# Fitting a helical minibinder to a polyketide cyclase family protein

This site asks a binder to cover greasy side chains and accommodate positive charges close by. The target, a protein of the polyketide cyclase / dehydrase and lipid transport family, presents leucines, valines and phenylalanines on loops and a helical stretch, with arginines on a neighbouring strand and loop.

Target sequence: MNQIEVFEEIDAPPDVVWDVLLEFESYPEWNPFVRAIEGEPTEGEQLRIRIEPPGARGMTVNPEVVAVEEHRRLVWLGRLVVPFVFDGYHEFHLEPINNGERTRLLHRETVRGALVPLLFDRDALEAGFAVMNAAVKQRAEARVELAN

Starting binder, 83 residues: QYTAEERAAFKGLRMIFGDKDDDPNGIDISLEEIDRKLAAARELLAAADPGSRDAFEYRAFIKFLEKTKKEKLKGNNRVDFDQ

Predicted structure:
């Protein structure tokens, strides 16, 4: 099973991190990896997402939102509808740490399909997850600093 | 020249390699990347059971890349798989 997992510890509570993740319209302003998301963060809804991994081909995907658990978990599933079955199960998990003052963000993707070895650039996607997590951290922490 | 199943596969591949400007026939892949992916796909095909679903998928990907390469060498960024 091909899987990428990248963690980030963020000096902001989960509700602040969650708000950063769900503000889809702002992504072009700050997110170097997920360049745009169109659609509603509601279970069963279809999104249109543009990703641009460092040093690799960008792509547009149309996943379905699978889970929206406020302040805790956002998940979408991208499937190729055609004979090439290539599933991308994309997850964000927020774990409260330090009595809820900080957040551990888990950014995870699980992929499946015969063409995975030919289409799945693990290193580029992992780098993309890392730069996105760092950007989420910066934005969330800036919001906490402004509130203080 | 392409079966209905192959044309369906090409539609999905076009979504992955599609033009940033949302051109439905545009394919945004360099010749260098095409050659790299062709070499890898041919190796996977050679190792696959010839009658398997995996072998079909590798063959379809190879056809997609070969047609794309042929058109790009002519100076075309648009590729029509409906023939």

In the starting model, the binder's first helix lay against target Leu80, Pro83 and Phe84, while its second and third helices together covered target Ala114, Leu115, Leu118 and Leu119. Binder Asp22 and Glu33 formed salt bridges with target Arg48 and Arg57, respectively. All structures and binding effects here are computed and would need checking by experiment. Each candidate was made from, and compared with, the best design so far.

## Ile29 to Asp

Changing Ile29 to Asp, in the loop before helix 2, was predicted to impair binding. The isoleucine had rested against target Arg57. An aspartate might seem a natural partner for arginine, but it removes nonpolar surface that can cover the arginine's carbon chain. That explanation is tentative, because the candidate had no reliable bound model.

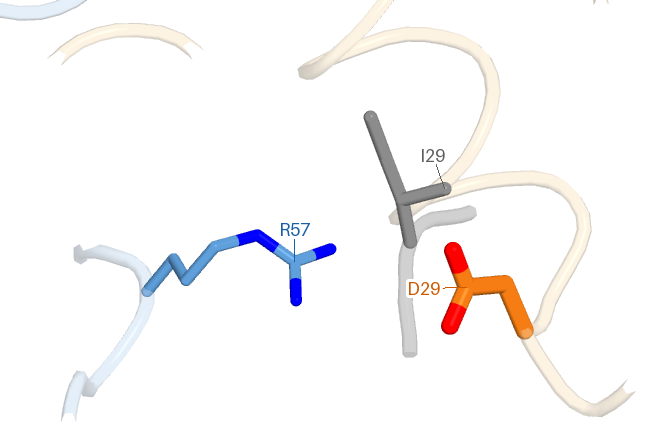
Ile29 to Asp overlaid on the earlier pose beside target Arg57, with the old side chain gray, the new one orange and target residues blue. In every panel, a dashed line is a polar contact in that particular model; the text counts only contacts that most of the models share.

## Glu33 to Gln and Leu44 to Ile

With Glu33 to Gln and Leu44 to Ile, both in helix 2, the candidate came out behind in the prediction. Glutamine lacks the charge that had paired with target Arg57, and isoleucine reshapes a side chain that had met target Leu118. The new placement was uncertain, and either change could have been responsible.

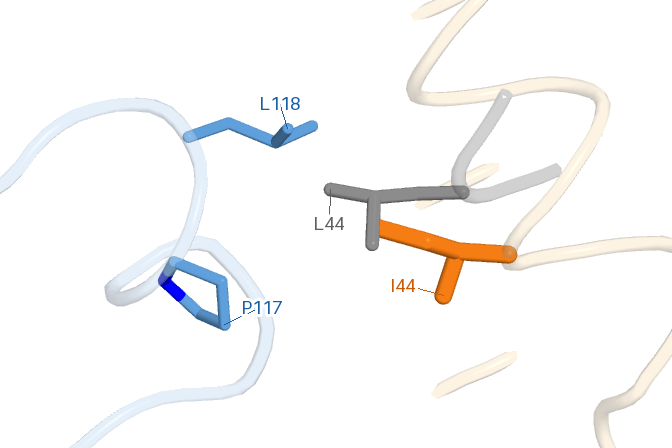
Leu44 to Ile, with target Pro117 and Leu118.

## Asp22 to Pro, Glu33 to Gln and Asp54 to Tyr

Together, Asp22 to Pro, Glu33 to Gln and Asp54 to Tyr were predicted to diminish binding. They removed the acidic partners of target Arg48 and Arg57 and put a large ring where helix 3 had touched target Ala114. Lost charge pairing is a plausible cause, although no dependable pose emerged.

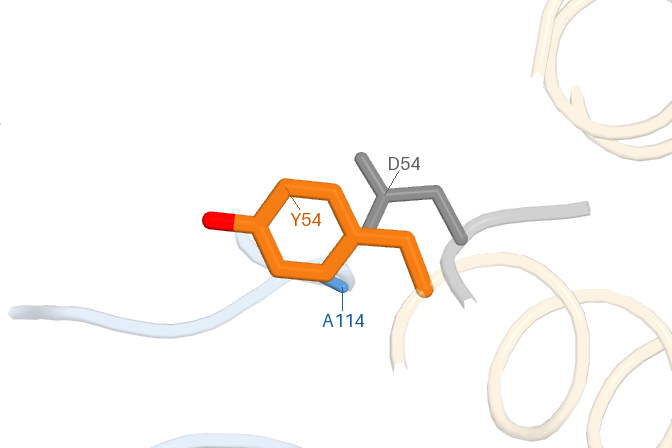
Asp54 to Tyr, beside target Ala114.

## Tyr58 to Met

Changing Tyr58 to Met in helix 3 left predicted binding about the same, and tyrosine stayed. Its ring had covered target Ala114, Leu115 and Leu118, whereas methionine only grazed the first two. The ring was apparently dispensable here when another hydrophobic group replaced it.

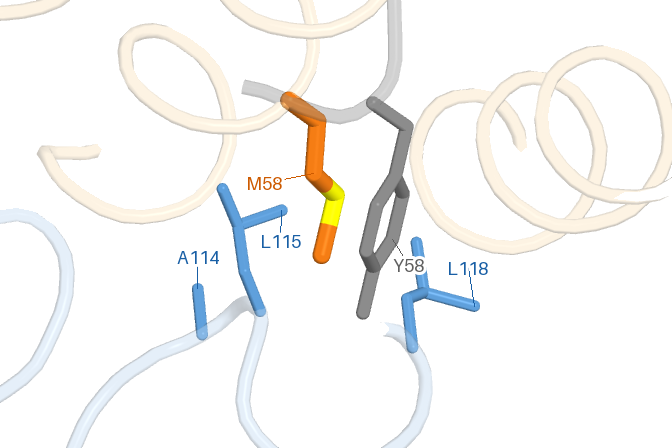
Tyr58 to Met, with target Ala114, Leu115 and Leu118.

## Ile29 to Asp and Lys37 to Asp

Combining Ile29 to Asp with Lys37 to Asp was predicted to impair binding. Lys37, in helix 2, had donated a hydrogen bond to the backbone of target Leu118, which a carboxylate cannot do. The complex could not be modelled with confidence, and since Asp29 was unfavorable alone, the cost of losing the lysine remained unclear.

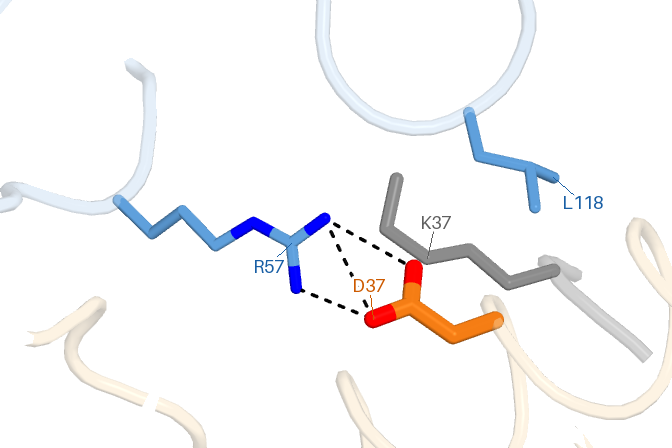
Lys37 to Asp, with target Arg57 and Leu118.

## Gly12 to Asp and Phe17 to Gln

The helix 1 changes Gly12 to Asp and Phe17 to Gln came out behind in the prediction. Gly12 had sat just within reach of target Leu80, and Phe17 had lain against target Arg57 and Leu119. Polar groups probably suited these packing positions poorly, but there was no trustworthy pose to inspect.

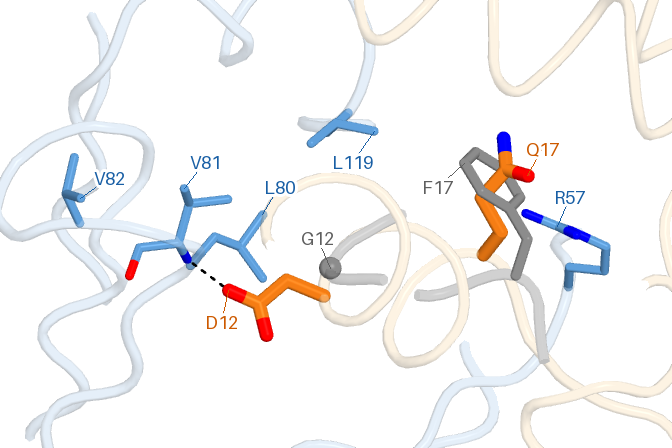
Gly12 to Asp and Phe17 to Gln, with target Arg57, Leu80, Val81, Val82 and Leu119.

## Ala8 to Met and Ala40 to Tyr

Ala8 to Met and Ala40 to Tyr made little difference to the prediction and were not kept. In helix 1, methionine skimmed target Val82 and Pro83 much as alanine had. In helix 2, tyrosine turned a glancing contact with target Leu118 into packing against Pro117 and Leu118, without evident benefit.

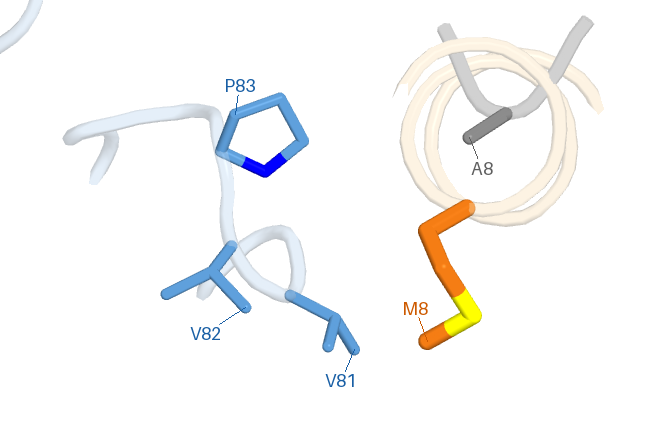
Ala8 to Met, near target Val81, Val82 and Pro83.

## Ala9 to Met and Gly18 to Ser

Ala9 to Met and Gly18 to Ser were predicted to boost binding, and this candidate became the best design so far. Gly18, in the loop after helix 1, had made no lasting contact, while serine formed a backbone hydrogen bond to target Arg50 and a hydrogen bond to target Thr60. Met9 still met target Phe84, but neither it nor binder Arg53 now packed against target Pro83. The new polar contacts offer an attractive explanation, though neither change was tested alone.

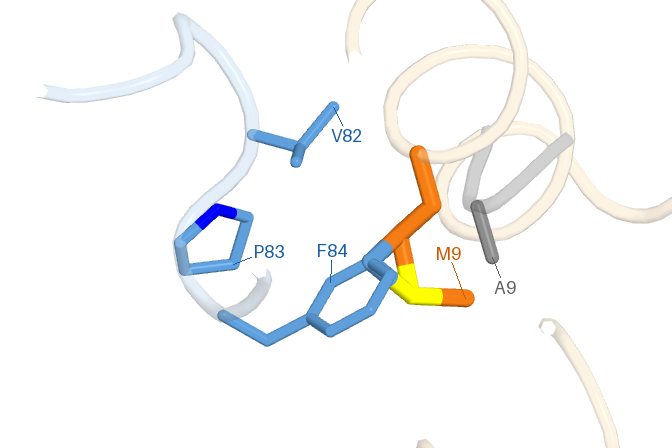
Ala9 to Met, with target Val82, Pro83 and Phe84.

## Ala8 to Glu, Glu33 to Lys and Phe61 to Trp

A candidate carrying Ala8 to Glu, Glu33 to Lys and Phe61 to Trp came out far behind in the prediction. Ala8 had lacked a steady partner, but Glu33 had paired with target Arg57, which lysine would be expected to repel. Tryptophan may also have crowded the place where Phe61, in helix 3, met target Leu115, Leu118 and Leu119. No convincing bound arrangement was available to check either idea.

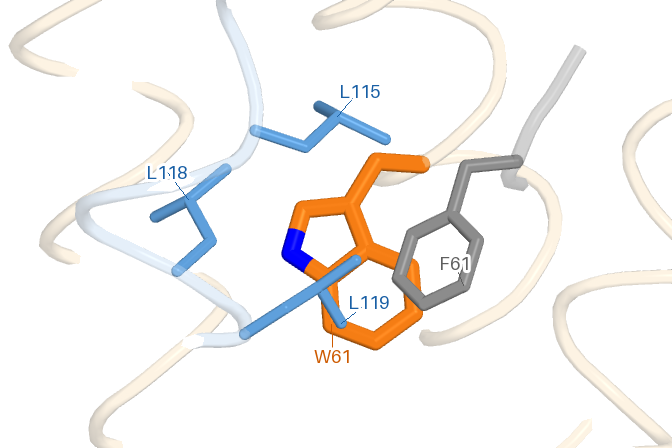
Phe61 to Trp, with target Leu115, Leu118 and Leu119.

## Ile16 to Val and Ala41 to Leu

Ile16 to Val with Ala41 to Leu was predicted to diminish binding. Ile16, in helix 1, had packed against target Leu80 and Val85, and the shorter valine only brushed the surface. Leu41, in helix 2, kept alanine's contact with target Leu118, but binder Tyr58 lost its own. Too little bulk at one position or too much at the other could account for this.

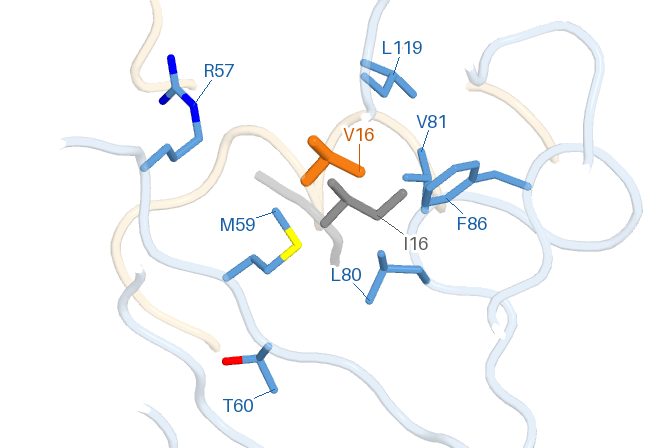
Ile16 to Val, among target residues including Arg57, Met59, Leu80 and Val81.

## Leu13 to Phe, Glu33 to Gln and Glu57 to Val

With Leu13 to Phe, Glu33 to Gln and Glu57 to Val, the candidate came out ahead in the prediction, and all three were carried forward. Position 13 in helix 1 exchanged target Val85 for Leu80 and Leu115. In helix 3, binder Glu57 had leaned on target Phe84, whereas valine met target Val85, Ala114 and Leu115, a sensible setting for a nonpolar group.

Binder Met9 also reached target Val85, and binder Ile16 gained a backbone hydrogen bond to target Arg57. The gains apparently outweighed the loss of the Glu33 salt bridge and of packing by binder Phe17 and Phe61 against target Leu119.

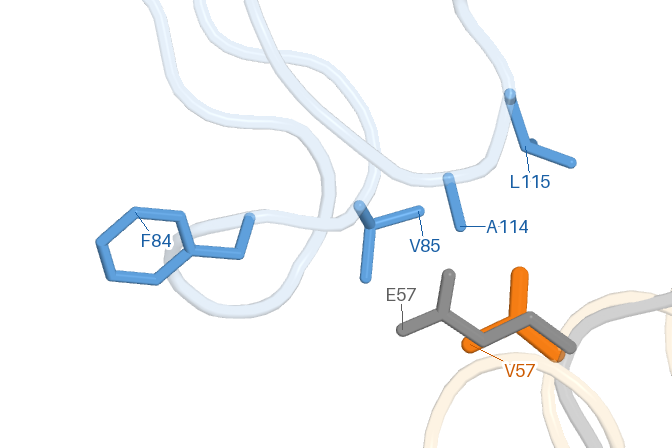
Glu57 to Val, with target Phe84, Val85, Ala114 and Leu115.

## Asp19 to Gly and Leu38 to Glu

Predicted binding held level after Asp19 to Gly and Leu38 to Glu, so neither was retained. Loop residue 19 went from brushing target Arg50 to making a backbone hydrogen bond with it, while position 38 in helix 2 stayed out of the interface. Binder Met15 gained contacts with target Thr60 and Asn62, perhaps offset by the loss of the bond from binder Ile16 to target Arg57.

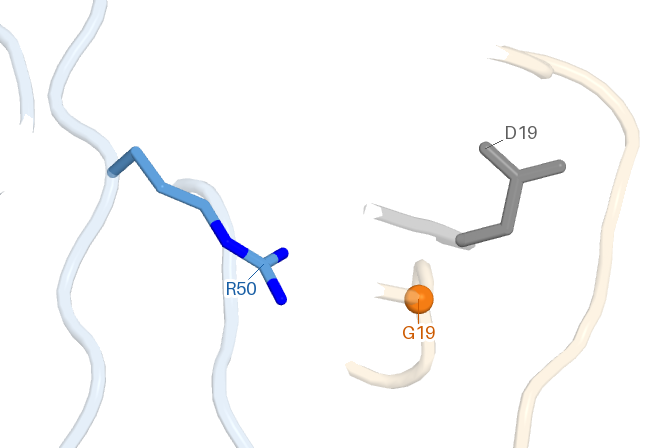
Asp19 to Gly, beside target Arg50.

## Gln33 to Glu

On its own, Gln33 to Glu was predicted to improve binding, giving a new best design so far. Glutamine had found no stable partner, and glutamate restored the salt bridge to target Arg57. Binder Met15 and Ile29 settled against target Thr60 and Arg57, respectively, although binder Ile16 lost its backbone hydrogen bond. Because glutamine and glutamate are nearly the same shape, charge is the likely reason for the gain.

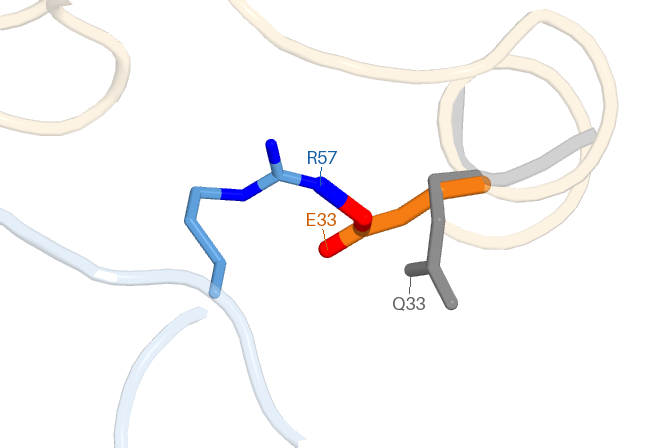
Gln33 to Glu, beside target Arg57.

## Ile16 to Tyr and Arg53 to Gln

Ile16 to Tyr and Arg53 to Gln came out about even in the prediction and were set aside. Tyrosine kept isoleucine's contacts with target Leu80 and Leu119, added Met59 and Phe86, and hydrogen bonded to the Leu119 backbone. Position 53 in helix 3 lost only a faint touch on target Val82. Binder Met15 and Ile29 lost their packing, however, which may have cancelled any benefit.

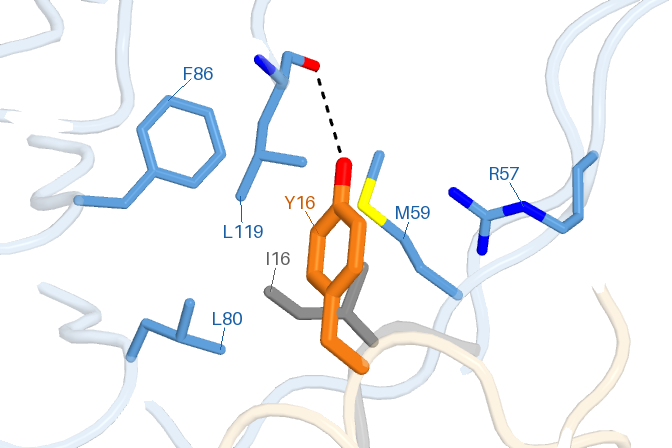
Ile16 to Tyr, with target Arg57, Met59, Leu80, Phe86 and Leu119.

## Tyr58 to Glu

Changing Tyr58 to Glu was predicted to impair binding severely. Tyrosine had covered target Ala114, Leu115 and Leu118 and hydrogen bonded to the Ala114 backbone, and the new candidate could not be placed reliably. Since methionine had been tolerated in the starting design, the likelier problem was a charge against this nonpolar patch, more than the missing ring.

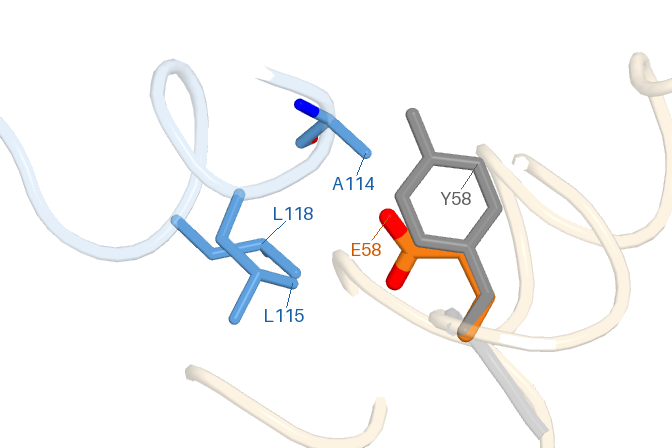
Tyr58 to Glu overlaid on the earlier pose, with target Ala114, Leu115 and Leu118.

## Gly12 to Ile and Lys20 to Trp

The pairing of Gly12 to Ile and Lys20 to Trp fell far behind in the prediction. Both positions had made only light contact. Isoleucine now pressed against target Leu80 and Val81, and the loop tryptophan spread over a target surface including Arg48, Arg50 and Thr60. Meanwhile, binder Met9, Phe13 and Phe61 lost target Val81, Leu80 and Leu115, respectively, suggesting that the added bulk disturbed more useful packing.

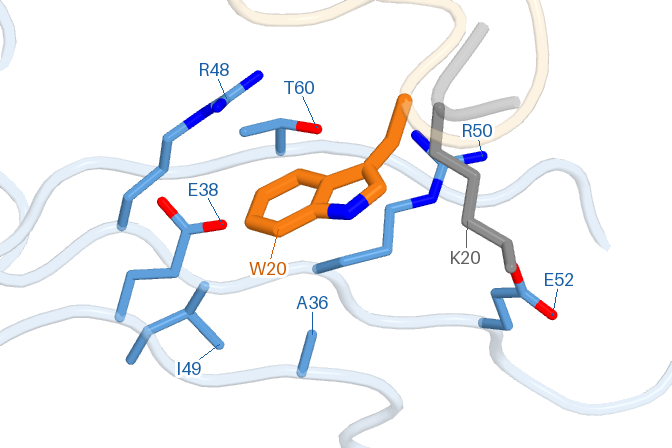
Lys20 to Trp, among target residues including Arg48, Ile49, Arg50 and Thr60.

## Phe13 to Met and Phe17 to Asp

Phe13 to Met and Phe17 to Asp were predicted to diminish binding sharply. Methionine kept target Leu80 and traded Leu115 for Val81, while aspartate gave up the contact Phe17 had made with target Arg57. The binder shifted, its Met15 and Ile16 leaving target Thr60 and Leu80. A new salt bridge from binder Asp28 to target Arg57 evidently did not compensate.

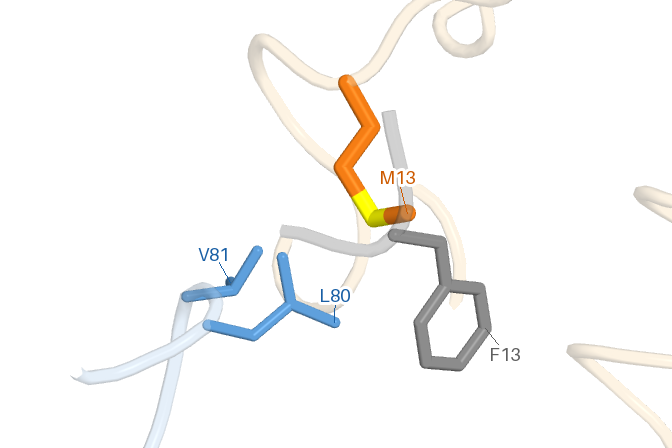
Phe13 to Met, with the old binder overlaid on the new pose beside target Leu80 and Val81.

## Phe13 to Leu and Asp28 to Ala

Phe13 to Leu and Asp28 to Ala were predicted to boost binding, and both were kept. Leucine held target Leu80 but released Leu115, and loop residue 28 lost its backbone hydrogen bond to target Arg57. Binder Ile16 regained such a bond, and binder Phe17 recovered target Leu119. Helix 1 may have seated better, enough to outweigh lost packing at binder Met9 and Ile29 and the approach of binder Lys37 to the like charge of target Arg57. The two changes cannot be credited separately.

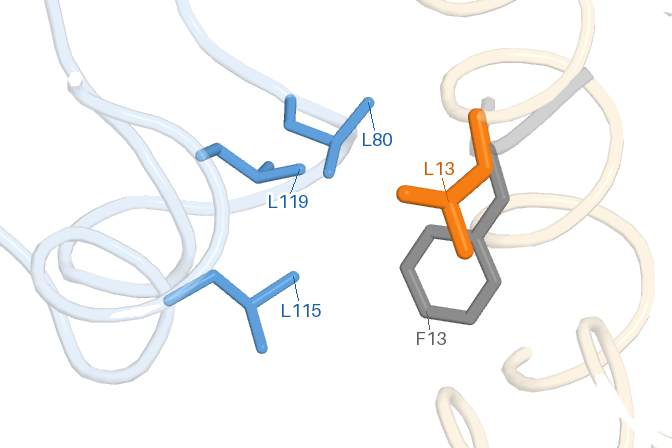
Phe13 to Leu, with target Leu80, Leu115 and Leu119.

## Phe17 to Ile and Asp22 to Glu

After Phe17 to Ile and Asp22 to Glu, the candidate came out behind in the prediction. Isoleucine only grazed target Arg57 and missed Leu119, both of which the ring had covered. Glutamate, despite its unchanged charge, lost the salt bridge to target Arg48. Binder Met15 moved from target Thr60 and Asn62 to Leu80, and new polar contacts from binder Ser18 and Asp19 apparently fell short of making up the difference.

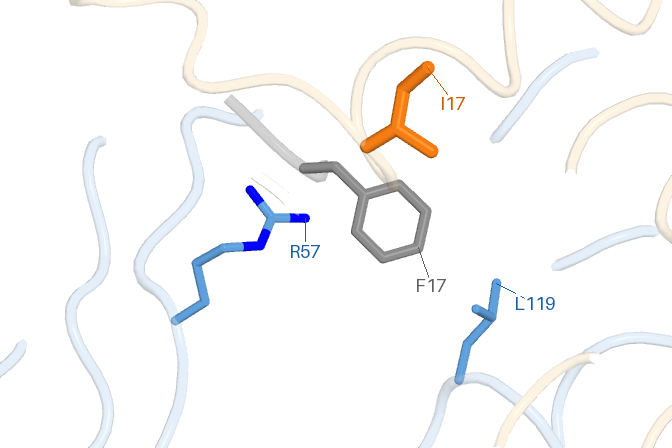
Phe17 to Ile, with target Arg57 and Leu119.

## Ala9 to Met, Gly18 to Ser, Asp28 to Ala and Glu57 to Val together

The best design overall was the candidate made by Phe13 to Leu and Asp28 to Ala. It came out far ahead of the start in the prediction, with a confidently modelled interface, and differed from it by Met9, Ser18, Ala28 and Val57.

Final binder: QYTAEERAMFKGLRMIFSDKDDDPNGIAISLEEIDRKLAAARELLAAADPGSRDAFVYRAFIKFLEKTKKEKLKGNNRVDFDQ

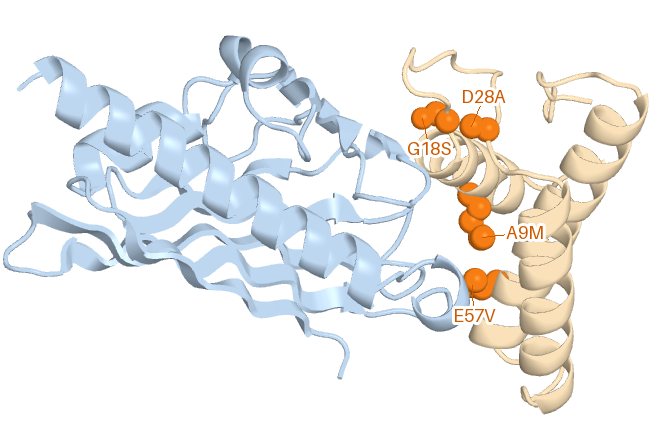
The whole final complex, with the target pale blue, the binder pale orange and side chains that differ from the start as orange spheres.

## What this target wants from a binder

The predictions favor a fitted nonpolar face. Binder Leu13, Ile16 and Phe17 together covered target Leu80, Phe86 and Leu119, while binder Ala41, Leu44, Val57, Tyr58 and Phe61 covered the target stretch from Ala114 to Leu119. Position 58 accepted tyrosine or methionine, and position 16 seemed to suit isoleucine or something larger. Every candidate that replaced Phe17 fell behind, although each carried a second change.

Around that face, the predictions favor well-placed polar partners. The clearest is binder Glu33 opposite target Arg57. Binder Asp22 at target Arg48 and binder Ser18 at target Arg50 and Thr60 have support only from combined changes, and the final model also paired the backbones of binder Met15 and target Thr60.

The predictions argue against acids at binder positions 29 and 58 and, less directly, against polar groups at 17, positive charge at 33 and added bulk at 12 and 20 together. A nearby arginine did not make every position suitable for an acid, and extra contacts did not reliably improve predicted binding when they displaced existing ones.